Editing a minibinder against NusG

A phenylalanine on a loop of NusG offers its aromatic ring to a binder, beside a stretch of largely nonpolar surface with arginines at its edges. NusG, here from Pseudomonadota, is a transcription termination and antitermination protein. All structures and outcomes below come from computer prediction, and real binding may differ.

Target: MTYHDRGESWFLAQLKPNCAHIADRNLRRQGFRTFLPMEEGSQNRKGRFIPTLRPMFPGYVFVFFDIAGGLWRKIYSTYGITRLVSFGNEPAMVPLDIVSQLMLRCDSAGKLLPPKLLKPGDQVRIASGPFADFVATIDDIAPDRRVWVLMEIMGGQTRVAVGADQLRTV

Starting binder: EKAIFKILKDEIDEFIDSGSDNDDFRKLMKDLRRKIDASDGDDEDDIQDALFLFLIAVVIYIFIR

Folding the sequences together gives this model.
Amino acid sequence: MTYHDRGESWFLAQLKPNCAHIADRNLRRQGFRTFLPMEEGSQNRKGRFIPTLRPMFPGYVFVFFDIAGGLWRKIYSTYGITRLVSFGNEPAMVPLDIVSQLMLRCDSAGKLLPPKLLKPGDQVRIASGPFADFVATIDDIAPDRRVWVLMEIMGGQTRVAVGADQLRTV
Amino acid sequence: EKAIFKILKDEIDEFIDSGSDNDDFRKLMKDLRRKIDASDGDDEDDIQDALFLFLIAVVIYIFIR
């Protein structure tokens, strides 16, 4: 049963190869709201790991529209789009609450936040840098990938900022 | 193709029986199961879309648990 037969809902568009960003841009220019969830990866360049972003669901993008309005048919002529995920000739709805819950796990750019295991109060081990092998407690998580941790050094608590990529679970 | 639908039906049924404490995911899986039952199994796009919807739902469920 379509949850919002007369309202807006989420759908999936299948992308042509290597067209995620251009299709996303084109859809937004046509007035569609889109959601392209991304996850962090790394790229090895000349012995350095550089953070990269990759789509969580390669080849697909979420698109929000009112199926009753008919304006969604423009999606089929949008550069970078193959078609909408459908059963028969009817686009398949993804329930609003499922997409919303995923969006809550992402930042404003669609990047998936770290697992819930990295929250204030969690214990972590520092994998590299001047504090390598120390065990610390997460104090705060900043939006720019810095994580404030608390360590005990010589009987006192010291607050240190480390990169999220330098932390490992204990 | 028909073997893929059988496998997918079984995985969906298992998800419904054991994997969901979230009503939205249970409804999605039941809707998907019903649409697979209504399908001939001859439309390659229907098979691909059903598989992908299932996989996407499972991945989302894992990340939001």
């Amino acid at each position: 049963m379509t949850y919002h037969d007369r309202g807006e809902s989420w759908f999936l568009a299948q992308l042509k190869p290597n067209c995620a960003h251009i299709a996303d841009r084109n859809l937004r220019r046509q007035g569609f709201r889109t959601f392209l969830p991304m996850e962090e990866g790394s790229q090895n360049r000349k012995g350095r790991f550089i953070p990269t972003l990759r789509p969580m669901f390669p080849g697909y993008v979420f698109v929000f529209f009112d199926i009753a309005g008919g304006l969604w048919r423009k999606i089929y002529s949008t550069y970078g789009i193959t078609r909408l995920v459908s059963f028969g000739n009817e686009p398949a709805m993804v329930p609003l609450d499922i997409v919303s819950q995923l969006m809550l796990r992402c930042d404003s750019a669609g990047k998936l936040l770290p697992p819930k295991l990295l929250k204030p109060g969690d214990q972590v081990r520092i994998a590299s840098g001047p504090f390598a092998d120390f065990v610390a407690t997460i104090d705060d998580i900043a939006p720019d990938r810095r994580v404030w941790v608390l360590m005990e050094i010589m009987g006192g608590q010291t607050r240190v900022a480390v990169g999220a990529d330098q932390l490992r679970t204990v | 193709e028909k073997a893929i639908f059988k496998i997918l039906k079984d995985e969906i049924d298992e998800f419904i029986d054991s994997g969901s404490d979230n009503d939205d995911f249970r409804k999605l899986m039941k809707d998907l199961r019903r649409k697979i039952d209504a399908s001939d199994g001859d439309d390659e796009d229907d098979i691909q879309d059903a598989l992908f919807l299932f996989l996407i739902a499972v991945v989302i469920y894992i990340f939001i648990r």

The 65-residue binder meets the target with its second helix (including positions 24 to 35) and its third (including 45 to 64). Every edit is to the binder. Each mutant is made from, and compared with, the best design so far, called the template.

What does F52S/I56F do in the third helix?

Result: Predicted binding is about the same, so the template stays. S52 keeps contact with target Y60 and adds a hydrogen bond to it. F56 retains target L12 and F57 and reaches Y60 and F62, perhaps making up for the ring removed at 52.

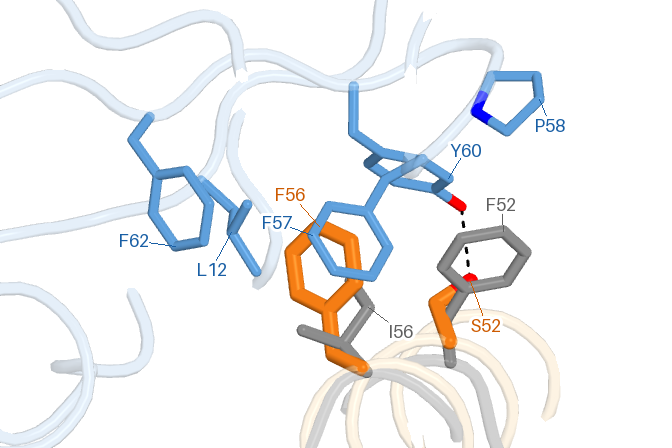
F52S/I56F near target L12, F57, Y60 and F62, with old side chains gray, new ones orange and target residues blue. Each close-up shows one of several predicted models, with close polar atoms joined by dashes; some don't hold up in repeat predictions, and the text doesn't count them.

How does L28Q/F52E fare?

Result: It is predicted to bind far worse, with no reliable placement on the target. L28 lay against target P95 and I98, and F52 against Y60. Polar or charged replacements probably suit these surfaces poorly, though either edit could be responsible.

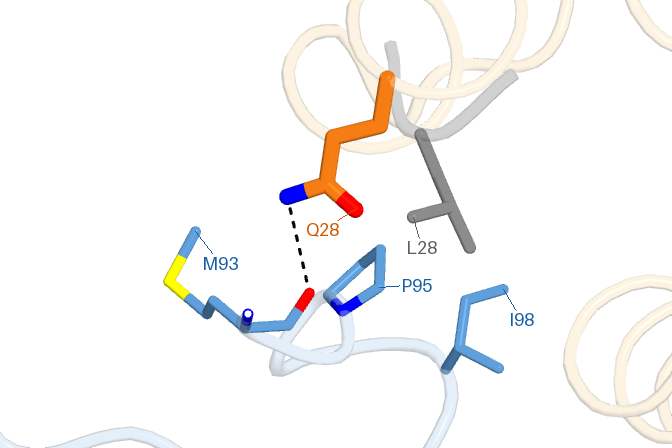
L28Q with target M93, P95 and I98.

What follows from F25E, in the second helix?

Result: The predicted effect is strongly negative, and the binder's position becomes uncertain. F25 rested on target I98. Glutamate likely fails to replace that hydrophobic contact, and it adds negative charge in the region of target D97.

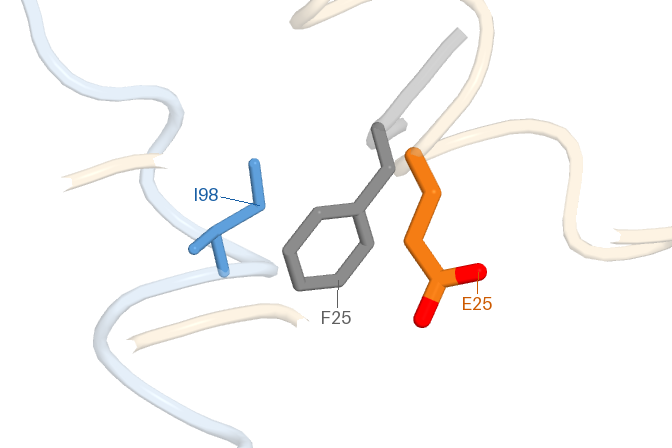
F25E, laid onto the earlier design's pose, with target I98.

What about K35N/I56V, one edit in each contacting helix?

Result: The pair is expected to help and becomes the template. N35 touches target F87 as lysine did, V56 keeps L12 and F57, and binder F52 now reaches L12 too. Shorter side chains may allow a closer fit, but neither edit can be credited alone.

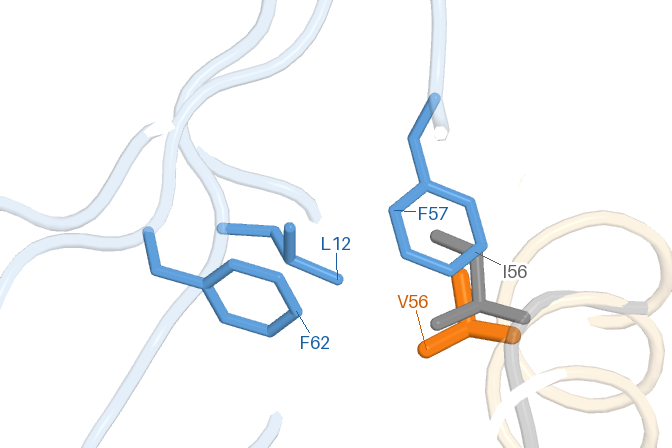
I56V with target L12, F57 and F62.

How does the third helix respond to D45L/D49P?

Result: These edits are predicted to weaken binding greatly, and no dependable complex emerges. Both aspartates touched target R83, with D49 forming a salt bridge to it and a hydrogen bond to the S86 backbone. The mutant removes both charges, and proline probably disrupts the helix.

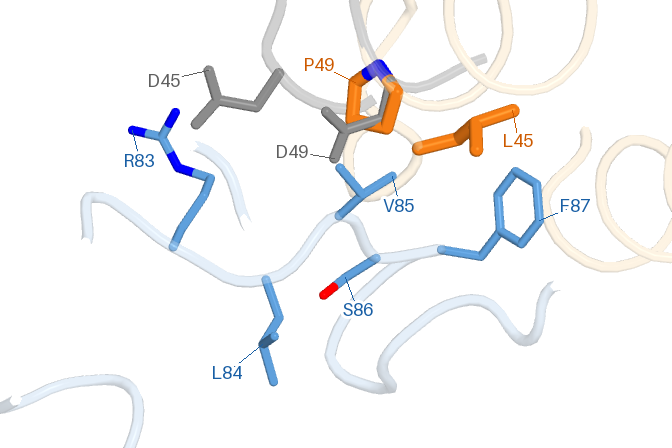
D45L/D49P with target R83, V85, S86 and F87.

What is the effect of Q48F/I64D?

Result: It is expected to hurt. F48 only grazes target Y60, much as glutamine did. D64 still meets target Q101, while binder V56 loses target L12. A charge may be unwelcome at 64, but the pair leaves the cause open.

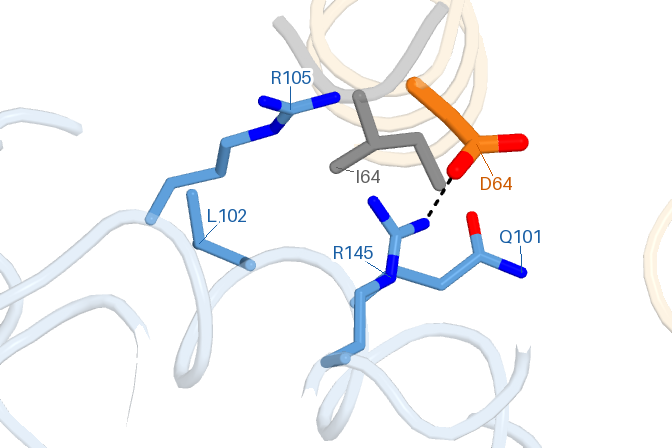
I64D with target Q101, L102, R105 and R145.

Does L32I, a swap between isomers, matter?

Result: It is predicted to strengthen binding and is carried forward. I32 lies against target F87 as leucine did, and binder D31 now joins that contact. The different branching may seat the ring better against the second helix.

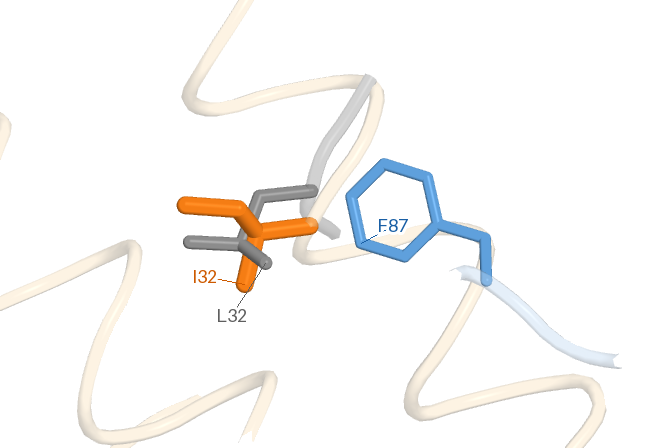
L32I with target F87.

What happens with D49S?

Result: Predicted binding hardly moves, and D49 stays. Serine gives up the salt bridge to target R83 but keeps the hydrogen bond to the S86 backbone. Target F87 trades binder D31 and I32 for D46, S49 and A50, and D46 bonds to the target G88 backbone. This rearrangement may offset the lost charge pair.

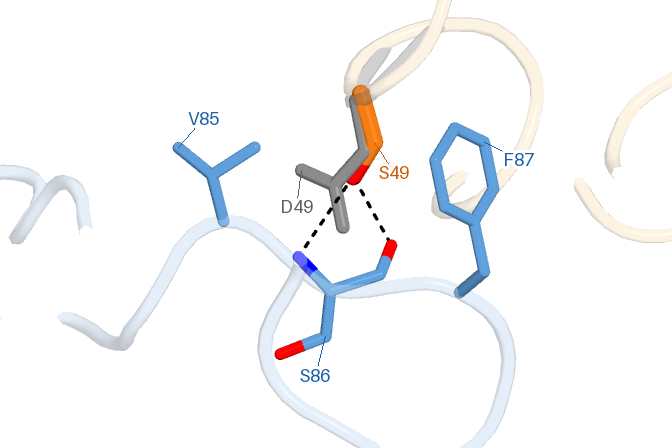
D49S, with the old binder laid onto the new pose, beside target V85, S86 and F87.

How do the larger side chains of N35H/F63W perform?

Result: No real change in binding is predicted, so neither is kept. H35 still touches target F87. W63 preserves contacts with target M56 and L112 and a backbone hydrogen bond to R105, and its added reach to P115 brings no evident benefit.

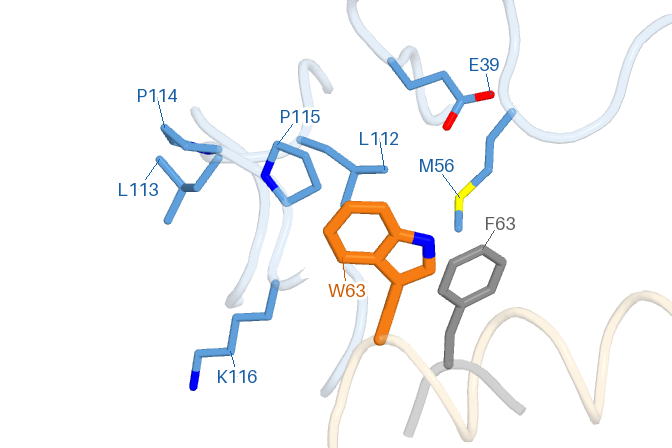
F63W with target M56, L112 and P115.

What does Q48L/R65Q change?

Result: The predicted effect is neutral, and the template stands. Q48 only brushed target Y60, and the terminal R65 only brushed R105 and R145. Their replacements make no lasting contact, so there was probably little to lose.

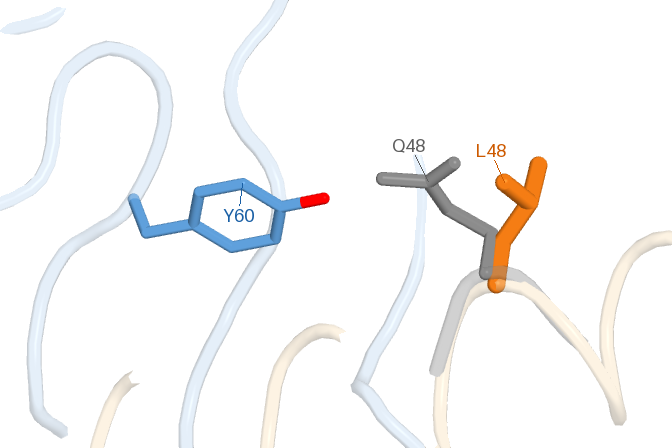
Q48L with target Y60.

What does F25E do on the current template?

Result: It is again predicted to bind worse, though less severely. E25 stays against target I98, but binder L28 loses its contact there. Both tests suggest that this patch prefers a hydrophobic partner.

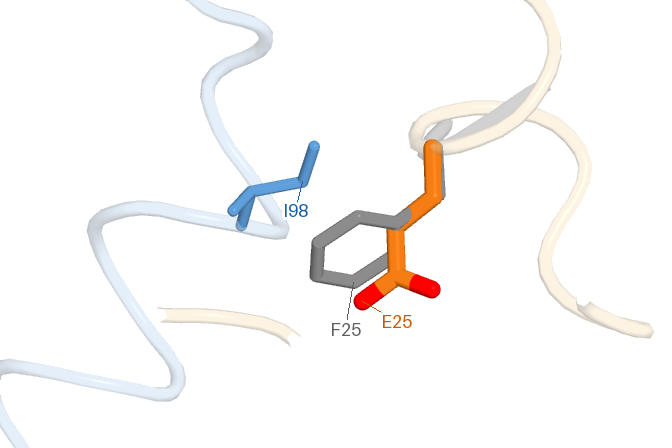
F25E with target I98.

How does D49E/V56N turn out?

Result: It is expected to hurt badly, leaving no trustworthy bound arrangement. Glutamate keeps the charge that paired with target R83, but its length may spoil the hydrogen bond to S86. Asparagine puts a polar amide where valine met target F57. Either could explain the loss.

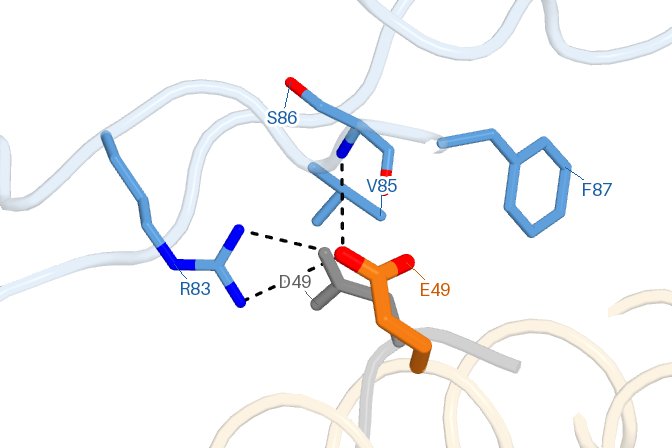
D49E with target R83, V85, S86 and F87.

What comes of I64V?

Result: It is predicted to bind about equally well and is not adopted. Valine touches target Q101 just as isoleucine did, so the extra carbon seems dispensable.

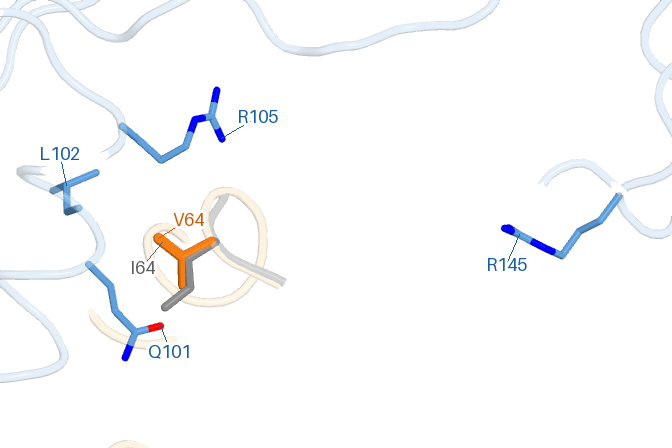
I64V with target Q101, L102, R105 and R145.

What is the outcome of D24E/I60K?

Result: The predicted effect is strongly negative, with the binder no longer convincingly docked. I60 sat among target F57, I98 and L102, where burying a lysine would likely be costly. E24 also retains a negative charge that lay close to target D97, and its share of the loss is unknown.

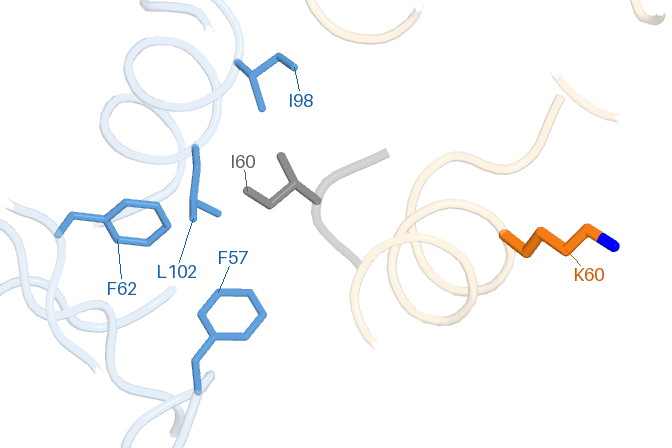
I60K, laid onto the earlier design's pose, with target F57, F62, I98 and L102.

And F52I/I60V, which shortens two side chains?

Result: This mutant is predicted to bind better and becomes the template. I52 keeps target F57 and Y60, exchanging L12 for V85, while V60 keeps I98 and L102 but leaves F57. Binder L55 now meets F57, D24 bonds to the target D97 backbone, and F63 loses its links to target M56 and R105. The two edits together may let the helices settle differently.

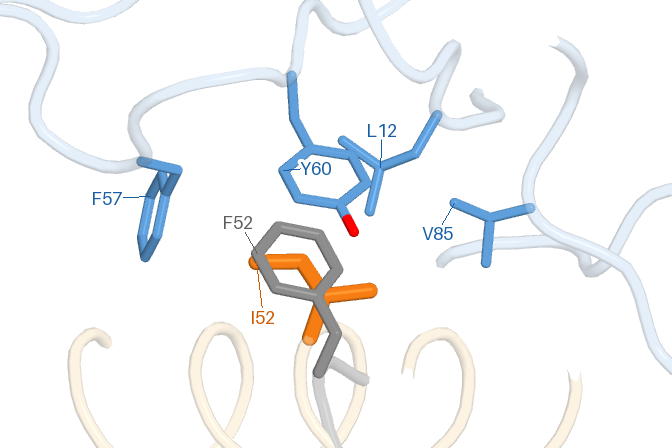
F52I with target L12, F57, Y60 and V85.

What does S20K, in a binder loop, contribute?

Result: Predicted binding is essentially unchanged, and S20 remains. Neither serine nor lysine makes a persistent contact with the target.

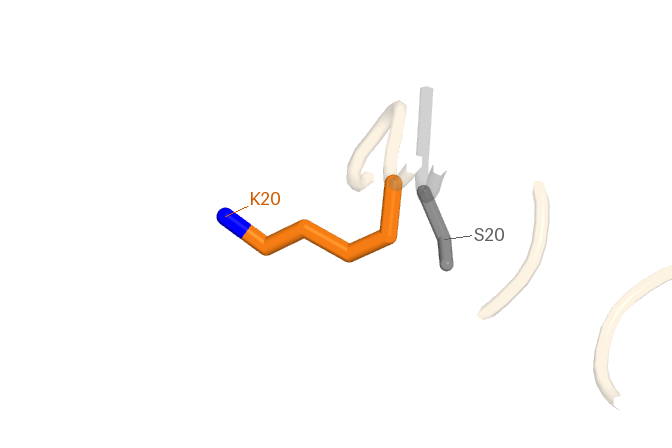
S20K, with no target residue close enough to draw.

What if V56I restores the original residue?

Result: The prediction is a near tie, so valine stays. I56 keeps target F57 and F62 and adds L12, which binder I52 also reaches. Either branched hydrophobic residue appears to serve in this setting.

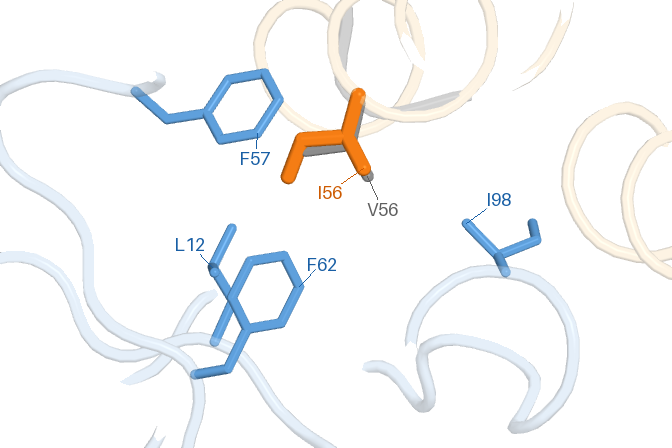
V56I with target L12, F57, F62 and I98.

What does D24V/Q48P do?

Result: It is predicted to weaken binding sharply. V24 removes the like charge near target D97 and touches I98, but forfeits the backbone hydrogen bond. P48 loses the hydrogen bond that Q48 now makes to target Y60, and binder D45 loses its salt bridge to R83. Proline distorting the third helix is a plausible cause, though it is not tested alone.

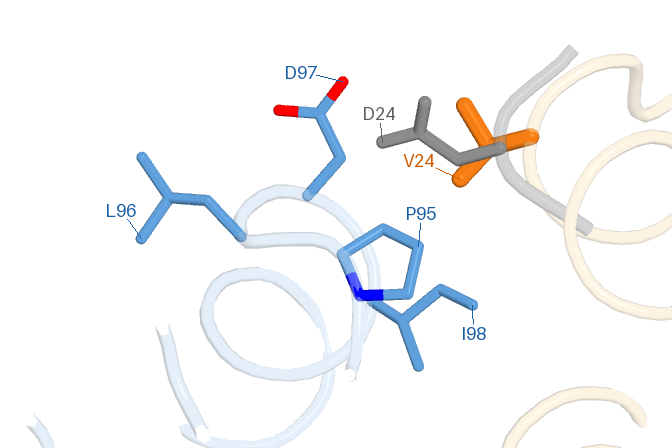
D24V with target P95, D97 and I98.

The best design overall carries L32I/K35N/F52I/I56V/I60V. It is predicted to bind far better than the start, with a confidently modelled interface.

Final binder: EKAIFKILKDEIDEFIDSGSDNDDFRKLMKDIRRNIDASDGDDEDDIQDALILFLVAVVVYIFIR

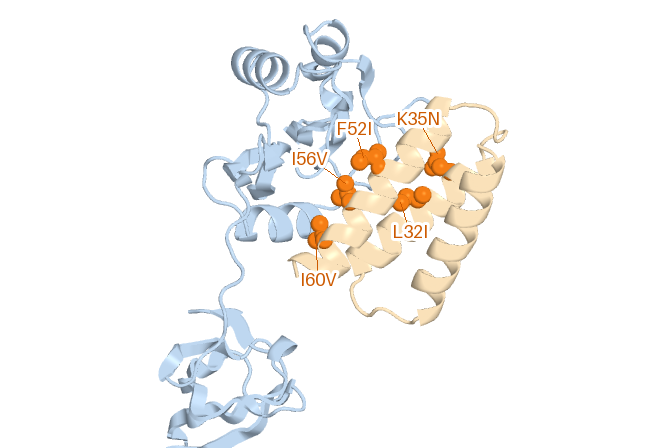
The final complex, with the target pale blue, the binder pale orange and side chains that differ from the start as orange spheres.

The predictions favor a hydrophobic face on the third helix, with binder positions 52, 55, 56, 59 and 60 covering target F57, Y60, F62, I98 and L102. Modest branched residues suit 52, 56 and 60, and extra bulk at 56 or 63 shows no clear reward. On the second helix, they favor F25 and L28 against target I98 and P95, and isoleucine at 32 against F87, which binder D31, N35 and L53 also touch.

At the edge, binder D45 and D49 pair with target R83, although serine serves as well at 49, perhaps because it also bonds to the S86 backbone. The predictions argue against glutamate at 25 and, on the evidence of paired edits only, against charged or amide side chains at 28, 52, 56, 60 and 64 and proline within the third helix.